Interviewer: What surface of the target does the binder cover?

Designer: A patch of helices and loops on a helix-turn-helix domain-containing protein from Burkholderiaceae, mixing hydrophobic side chains, charged ones and exposed backbone. Every structure and binding outcome here is computed rather than measured.

Interviewer: The target sequence is MESTEITINEHGFYQFPIRDIRRLFVVLVALERTGLTSTVALEDLTGHHRHTIAGDLQRLRTELYVDISVTDGLSEKRRPVKLYELVGWGPILNREGVVAAAQATEVL

The 75-residue minibinder, our first parent sequence, is MSREEREREREEREAREAAKEFIENELVPVIKNPRESEELREAIREAVEEVDRTDVDELMSYVIRVIREIAEKFQ

Here is the predicted structure of the unmutated complex.
Amino acid sequence: MESTEITINEHGFYQFPIRDIRRLFVVLVALERTGLTSTVALEDLTGHHRHTIAGDLQRLRTELYVDISVTDGLSEKRRPVKLYELVGWGPILNREGVVAAAQATEVL
Amino acid sequence: MSREEREREREEREAREAAKEFIENELVPVIKNPRESEELREAIREAVEEVDRTDVDELMSYVIRVIREIAEKFQ
């Protein structure tokens, strides 16, 4: 019998399995670390696919009322992209709790 | 009941208890307001005890739904 371990990537983000709510928290923590950034940059940091990250940011913003700004900008390659920035945590999520949950490696 | 069936039942029971403990200790504190944090705790406890389920993915989906319901109170 083998168990699945939660690994950590080179940027310090744990690699939780798909459908684990901690993946949402990893994205939020990564956004706080970077400041204004794109889903491509967040993909590099978290190891999550950029389309999944875009969906997660929309859930955080629209369902959990995290104050995330979305503006038009340019990538490092001068291509049009959406830029995201954590402006505030909103009324629902406790920052310290989210940070701790993103580092909680219990396999479920 | 066979040896393998008893072992599987024990493992499933242990997995449910581990998931409950994890949610209570690590996910409940994600909610900022203490009253709403306790609401999430109670909802999870009820889901684990009242729903005879073995699938942790379903429990996680339920947790997300309860958090969203808490959030809807701020609309």
């Amino acid at each position: 019998m083998e168990s699945t371990e939660i690994t950590i990537n080179e940027h310090g983000f744990y690699q939780f399995p798909i459908r684990d709510i901690r993946r949402l928290f990893v994205v939020l923590v990564a956004l706080e670390r970077t400041g204004l950034t794109s889903t491509v940059a967040l993909e590099d940091l978290t190891g999550h696919h950029r389309h999944t990250i875009a969906g997660d940011l929309q859930r955080l913003r629209t369902e959990l009322y995290v104050d995330i700004s979305v503006t038009d900008g340019l990538s490092e390659k001068r291509r049009p992209v959406k830029l995201y920035e954590l402006v505030g945590w909103g009324p629902i999520l406790n920052r310290e709790g989210v940070v701790a949950a993103a580092q909680a490696t219990e396999v479920l | 009941m066979s040896r393998e069936e008893r072992e599987r039942e024990r493992e499933e029971r242990e997995a449910r208890e581990a998931a409950k403990e994890f949610i209570e200790n690590e996910l409940v504190p994600v909610i900022k307001n203490p009253r709403e944090s306790e609401e999430l705790r109670e909802a999870i406890r009820e889901a684990v005890e009242e729903v005879d389920r073995t699938d942790v993915d379903e429990l996680m989906s339920y947790v997300i739904r309860v958090i969203r319901e808490i959030a809807e109170k701020f609309q």

What is p.Phe22Gly + p.Lys32Thr likely to do to binding?

Designer: Likely diminish it greatly, with no reliable complex predicted. In the parent, binder Phe22 rests against target Arg22, Ala104, Glu106 and Leu108, while loop residue Lys32 hydrogen-bonds to the backbone of target Gly90 and Ile92. Glycine removes the ring and threonine shortens the reach, so either could be responsible.

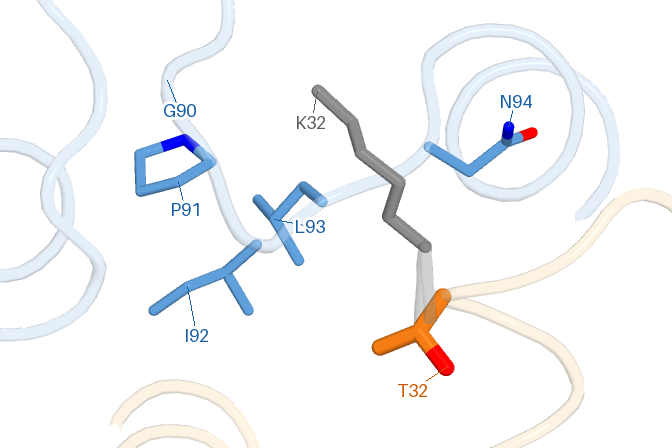
The p.Lys32Thr site beside target Gly90 to Asn94, with the old side chain gray, the new one orange and target residues blue. These views use one predicted model apiece and draw its polar contacts as dashes; some don't hold up in repeat predictions, and the text doesn't count them.

Interviewer: So if I introduce p.Lys32Glu + p.Met60Val, does binding go down?

Designer: Yes, predicted binding drops sharply, again without a dependable pose. Glutamate cannot donate lysine's side-chain hydrogen bond to target Gly90. Valine also shortens a third-helix residue that touched target Asp20, Ile21 and Leu108, though losing Lys32 is the common thread so far.

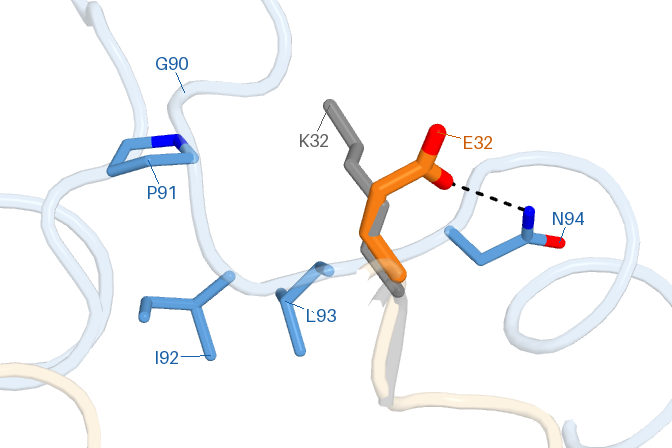
The p.Lys32Glu site with target Gly90 to Asn94.

Interviewer: Does p.Val30Asp + p.Val56Glu confer improved recognition of the target?

Designer: No, predicted recognition is far worse, and no convincing complex forms. Binder Val30, in the first helix, sits against target Phe25 and Val98, where burying a charge is probably costly. Binder Val56 has no consistent target contact, but its replacement may contribute.

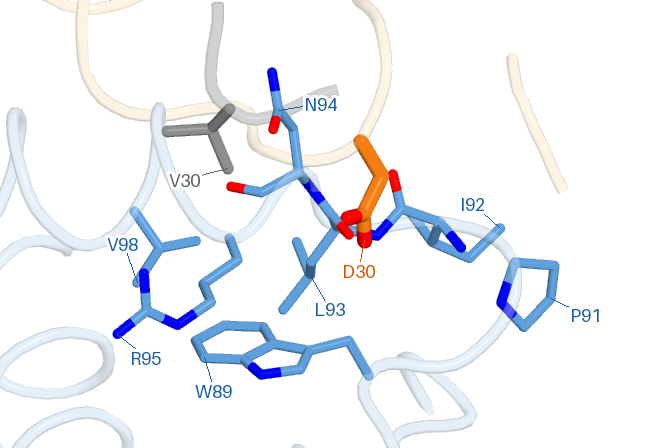
The p.Val30Asp site overlaid on the parent's pose, near target Leu93, Asn94 and Val98.

Interviewer: What is p.Glu26Lys + p.Ile70Phe likely to do?

Designer: Likely very little, so the parent stays. Binder Lys26 keeps glutamate's contact with target Ala104 and adds a salt bridge to target Glu106, while binder position 70 stays off the interface. Exposed ion pairs compete with water, which may explain the lack of benefit.

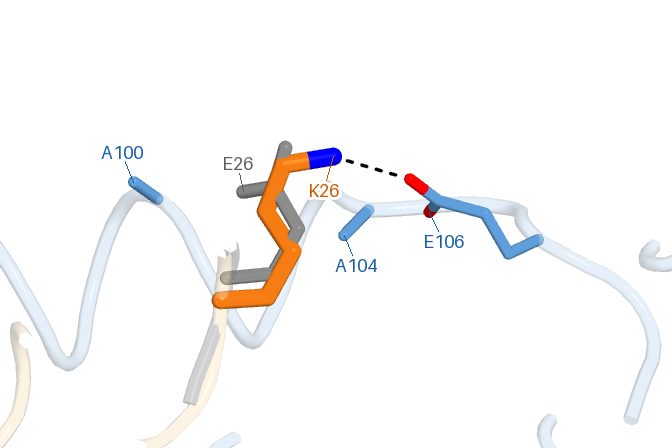
The p.Glu26Lys site with target Ala100, Ala104 and Glu106.

Interviewer: If I introduce p.Ala19Leu + p.Val30Leu + p.Phe74Leu, does binding go down?

Designer: No, it is predicted to rise greatly, and this becomes the parent sequence. Binder Leu30 retains the contacts with target Phe25 and Val98 and the backbone bond to Asn94, and also reaches Gly97. Binder Leu19 only grazes the target, and Leu74 gives up phenylalanine's contacts with target Tyr65, Pro91 and Ile92.

Elsewhere, binder Phe22 and Val63 gain target Ile21, and binder Ser61 hydrogen-bonds to target Arg59. A fuller fit at position 30 and a resettled interface are plausible causes, but no mutation is isolated.

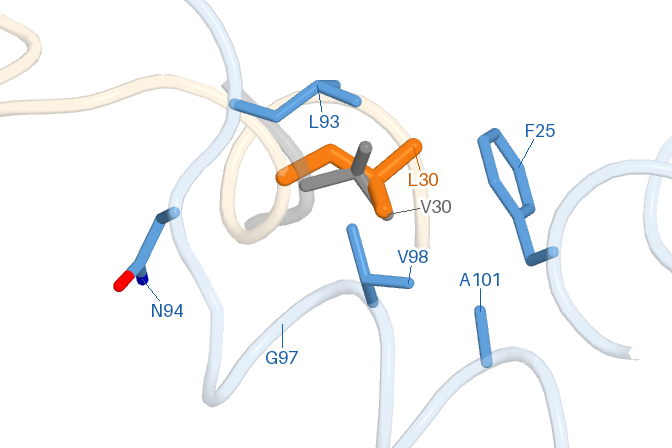
The p.Val30Leu site with target Phe25, Asn94, Gly97 and Val98.

Interviewer: Does p.Glu26Lys + p.Arg68Thr improve recognition?

Designer: No, predicted recognition is essentially unaffected, and neither is kept. Binder Lys26 again pairs with target Glu106. Binder Arg68 bonded to the backbone of target Glu63 and lay against Tyr65, whereas threonine only skims that area. Either these contacts matter little or the changes offset each other.

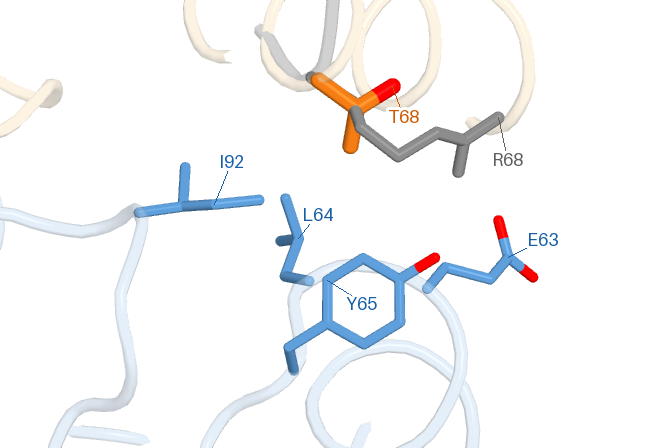
The p.Arg68Thr site with target Glu63, Leu64, Tyr65 and Ile92.

Interviewer: What is p.Leu19Phe + p.Ile64Trp likely to do to binding?

Designer: Likely diminish it severely. Binder Ile64 fits against target Leu24, Arg59, Glu63 and Leu64, and tryptophan keeps all but Glu63. Binder position 19 moves from brushing target Ile21 to touching Leu108. The rings may be too bulky, though the contacts alone don't explain so large a loss.

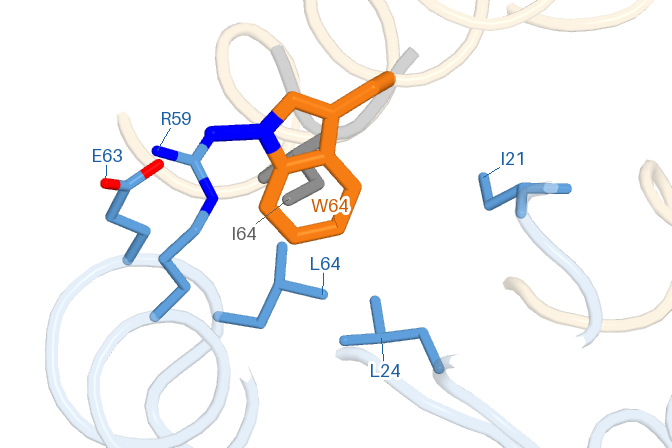
The p.Ile64Trp site with target Leu24, Arg59, Glu63 and Leu64.

Interviewer: If I introduce p.Ala18Leu + p.Phe22His + p.Ser61Lys, does binding go down?

Designer: Yes, the prediction falls steeply and gives no trustworthy pose. Binder Phe22 now lies against target Ile21, Arg22 and Phe25, which probably suit a more polar ring less well. But lysine also puts a positive charge where binder Ser61 bonded to target Arg59, and leucine adds bulk near target Asp20.

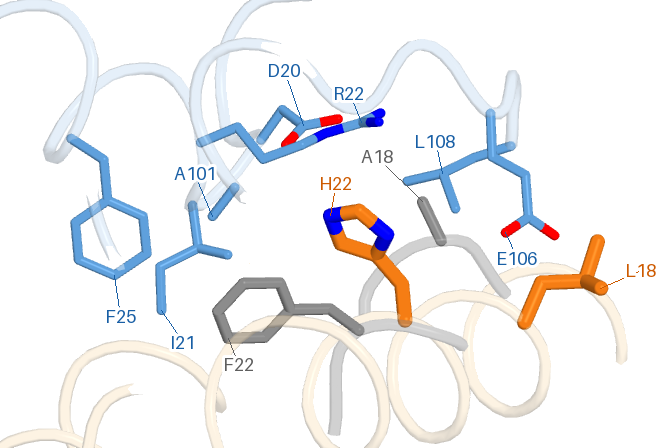
The p.Phe22His + p.Ala18Leu sites with target Asp20, Ile21, Arg22 and Phe25.

Interviewer: Does p.Ser61Gln + p.Ala71Asn confer improved recognition?

Designer: No, it is predicted to stay about level, so the parent stands. Binder Gln61 swaps serine's hydrogen bond with target Arg59 for one with Glu63, and binder Asn71 touches target Ile92 as alanine did. Both positions seem to accept a neutral polar residue.

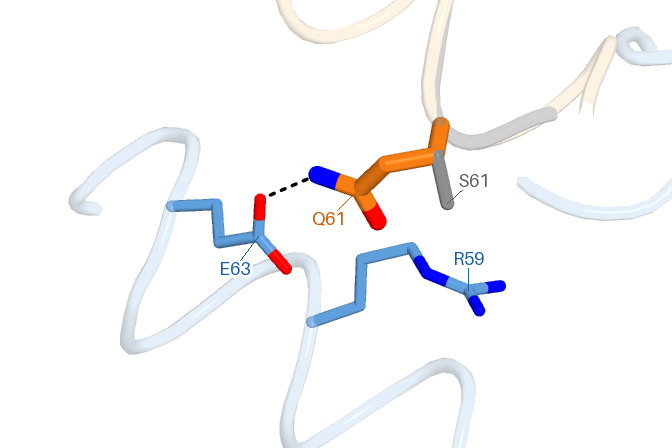
The p.Ser61Gln site with target Arg59 and Glu63.

Interviewer: What is p.Glu26Gln + p.Pro29Ala likely to do?

Designer: Likely enhance binding, and both enter the parent sequence. Binder Glu26 only brushed target Arg22 and Ala101, whereas glutamine settles onto Ala101. Binder Ala29 keeps proline's backbone bond to target Asn94. Shedding a charge beside a nonpolar spot could help, as could a more regular first helix without proline.

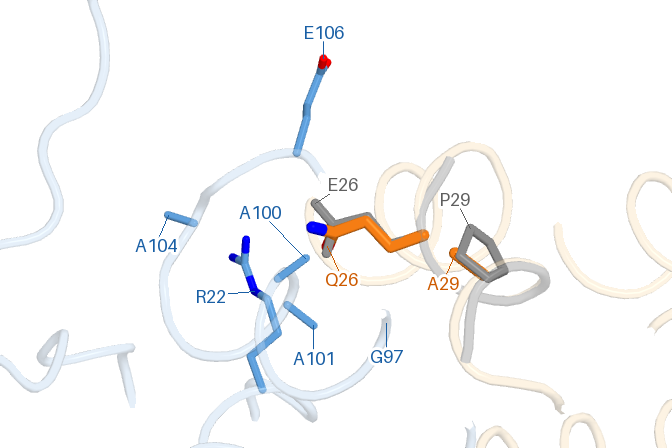
The p.Glu26Gln + p.Pro29Ala sites with target Arg22, Gly97, Ala100 and Ala101.

Interviewer: So with p.Glu17Arg + p.Ala71His, does binding go down?

Designer: No, it holds steady in the prediction, and we keep the parent. Binder Arg17 reaches target Leu108, where glutamate had no lasting contact. Binder His71 stays on target Ile92 and adds a bond to the Pro91 backbone. These additions, alongside binder Arg68 losing target Tyr65, bring no net gain.

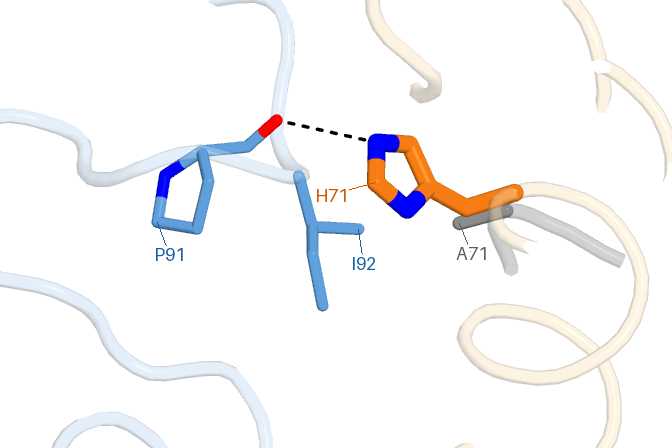
The p.Ala71His site with target Pro91 and Ile92.

Interviewer: Does p.Leu19Lys + p.Val63Ser improve recognition?

Designer: No, modelled recognition worsens greatly. Binder Ser63 still touches target Ile21 but offers less nonpolar surface than valine, and binder Lys19 drifts from Ile21 toward target Val107 and Leu108. Binder Phe22 leaves target Ile21, Arg22 and Phe25 for Ala104, Glu106 and Leu108. I infer that the hydrophobic cluster around Ile21 loosens.

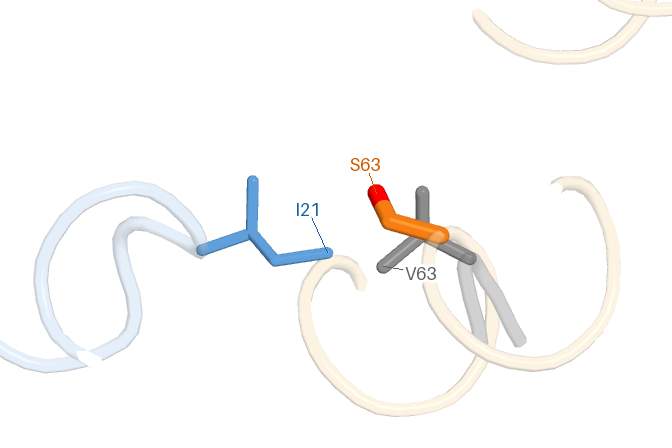
The p.Val63Ser site with target Ile21.

Interviewer: What is p.Met60Val + p.Ala71His likely to do to binding?

Designer: Likely enhance it, making this the parent sequence. Binder Met60 touched target Ile21 and Arg59, while compact valine keeps Ile21 and meets Arg19. Binder His71 retains target Ile92. Histidine brought no gain alongside Arg17, which hints at valine without isolating it. Valine's showing here also casts more suspicion on p.Lys32Glu in their earlier pairing, although the parent differed.

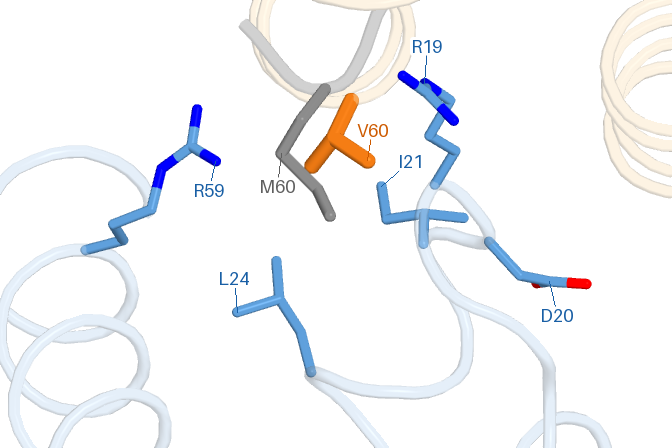
The p.Met60Val site with target Arg19, Ile21 and Arg59.

Interviewer: If I introduce p.Ala18Met + p.Pro34Val, does binding go down?

Designer: Yes, predicted binding falls heavily, leaving no credible pose. Binder Ala18 only skims target Asp20 and Arg22, and binder Pro34 has no stable target contact, so the contacts offer little explanation. Proline may shape the loop that presents binder Lys32.

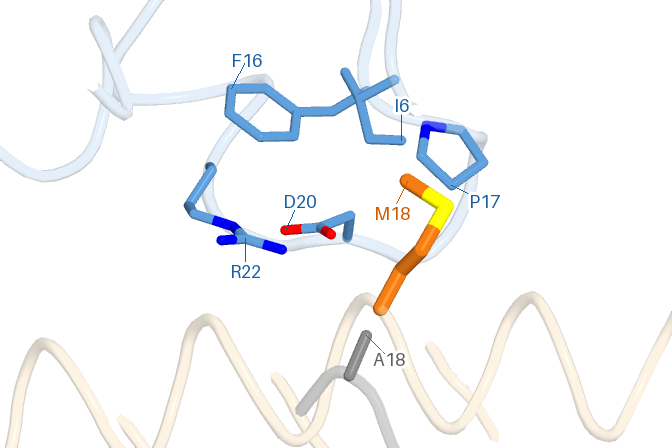
The p.Ala18Met site overlaid on the parent's pose, near target Ile6, Pro17, Asp20 and Arg22.

Interviewer: Does p.Glu17Arg + p.Ala18Met confer improved recognition?

Designer: No, predicted recognition hardly changes, and neither is kept. Binder Met18 extends to target Ile6 and Pro17, while binder Arg17 finds no steady partner. Since methionine is tolerated here, losing Pro34 looks the likelier problem in the previous variant.

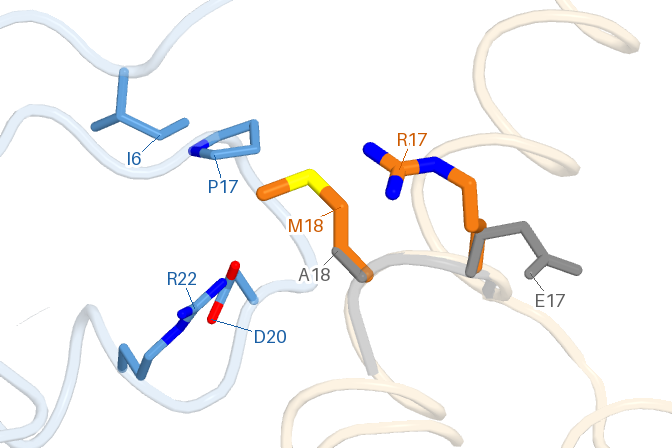
The p.Ala18Met + p.Glu17Arg sites with target Ile6, Pro17, Asp20 and Arg22.

Interviewer: What is p.Val60Ile + p.His71Ala likely to do?

Designer: Likely next to nothing, so the parent remains. Binder Ile60 keeps target Arg19 and Ile21 and adds Asp20, and binder Ala71 still touches target Ile92. This suggests that either branched side chain suits position 60 and that histidine is dispensable.

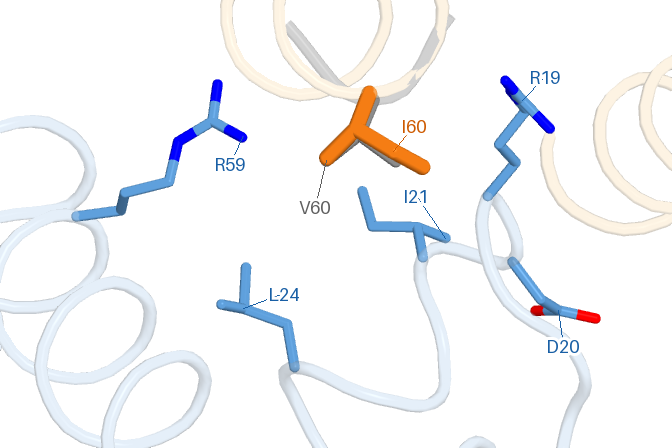
The p.Val60Ile site with target Arg19, Asp20 and Ile21.

Interviewer: If I introduce p.Phe22Glu + p.Leu30Ile + p.His71Phe, does binding go down?

Designer: Yes, it is expected to drop a long way. Binder Glu22 loses the ring's contacts with target Ile21, Arg22 and Phe25 and sits near the like-charged Glu106. Binder Ile30 keeps leucine's partners, and binder Phe71 adds target Tyr65 and Pro91. Position 22 is therefore the leading suspect.

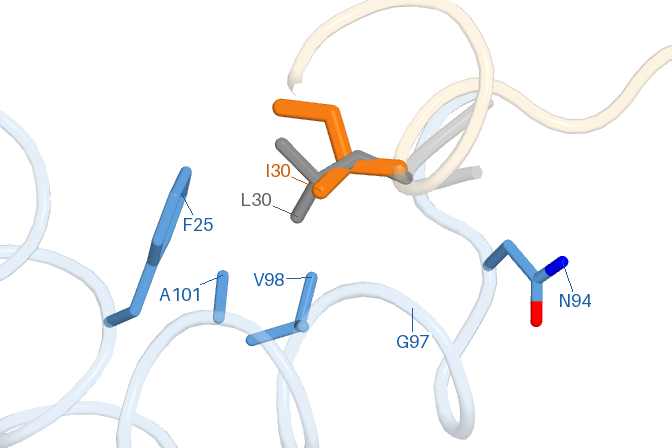
The p.Leu30Ile site with target Phe25, Asn94, Gly97 and Val98.

Interviewer: Does p.Ala29Trp + p.Leu30His + p.Val60Tyr improve recognition?

Designer: No, predicted recognition worsens. Binder positions 29 and 30 keep their backbone bonds to target Asn94, but His30 trades target Gly97 for Ala101, which binder Gln26 loses. Binder Tyr60 leaves target Arg19 for Leu24 and Arg59 and bonds to target Asp56. Added bulk, or polarity against target Phe25 and Val98, may outweigh the new contacts.

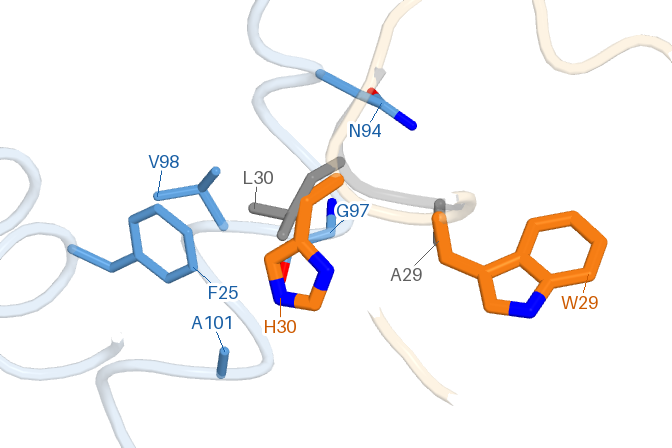
The p.Leu30His + p.Ala29Trp sites with target Phe25, Asn94, Val98 and Ala101.

Interviewer: Which design comes out best overall?

Designer: The one carrying p.Ala19Leu + p.Glu26Gln + p.Pro29Ala + p.Val30Leu + p.Met60Val + p.Ala71His + p.Phe74Leu. It is predicted to bind far better than the start, with a confidently modelled interface.

Its sequence is MSREEREREREEREAREALKEFIENQLVALIKNPRESEELREAIREAVEEVDRTDVDELVSYVIRVIREIHEKLQ

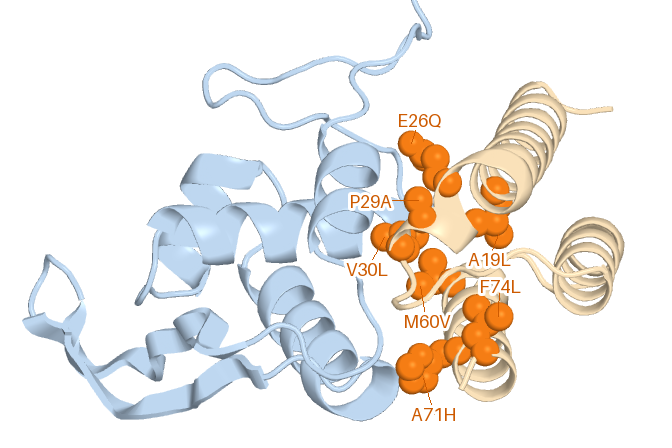
The whole final complex, with the target pale blue, the binder pale orange and side chains that differ from the start as orange spheres.

Interviewer: What does this target want from a binder?

Designer: The predictions favor hydrophobic cover around target Ile21 and Phe25, supplied by binder Phe22, Leu30, Val63 and valine or isoleucine at 60. Binder Ile64 extends that cover to target Leu24 and Leu64. They also favor backbone bonds from binder positions 29 and 30 to target Asn94, Lys32 against the target's Gly90 to Asn94 loop, and keeping Pro34 nearby. Neutral Gln26 and Ala29 help as a pair, while binder positions 61 and 71 allow some variety.

Because the mutations come in groups, these assignments are inferences. The predictions argue against charged or polar replacements at binder positions 22, 30 and 63, large rings at 60 and 64, and disturbing the Lys32 loop, and they give little reward for extra contacts at the rim.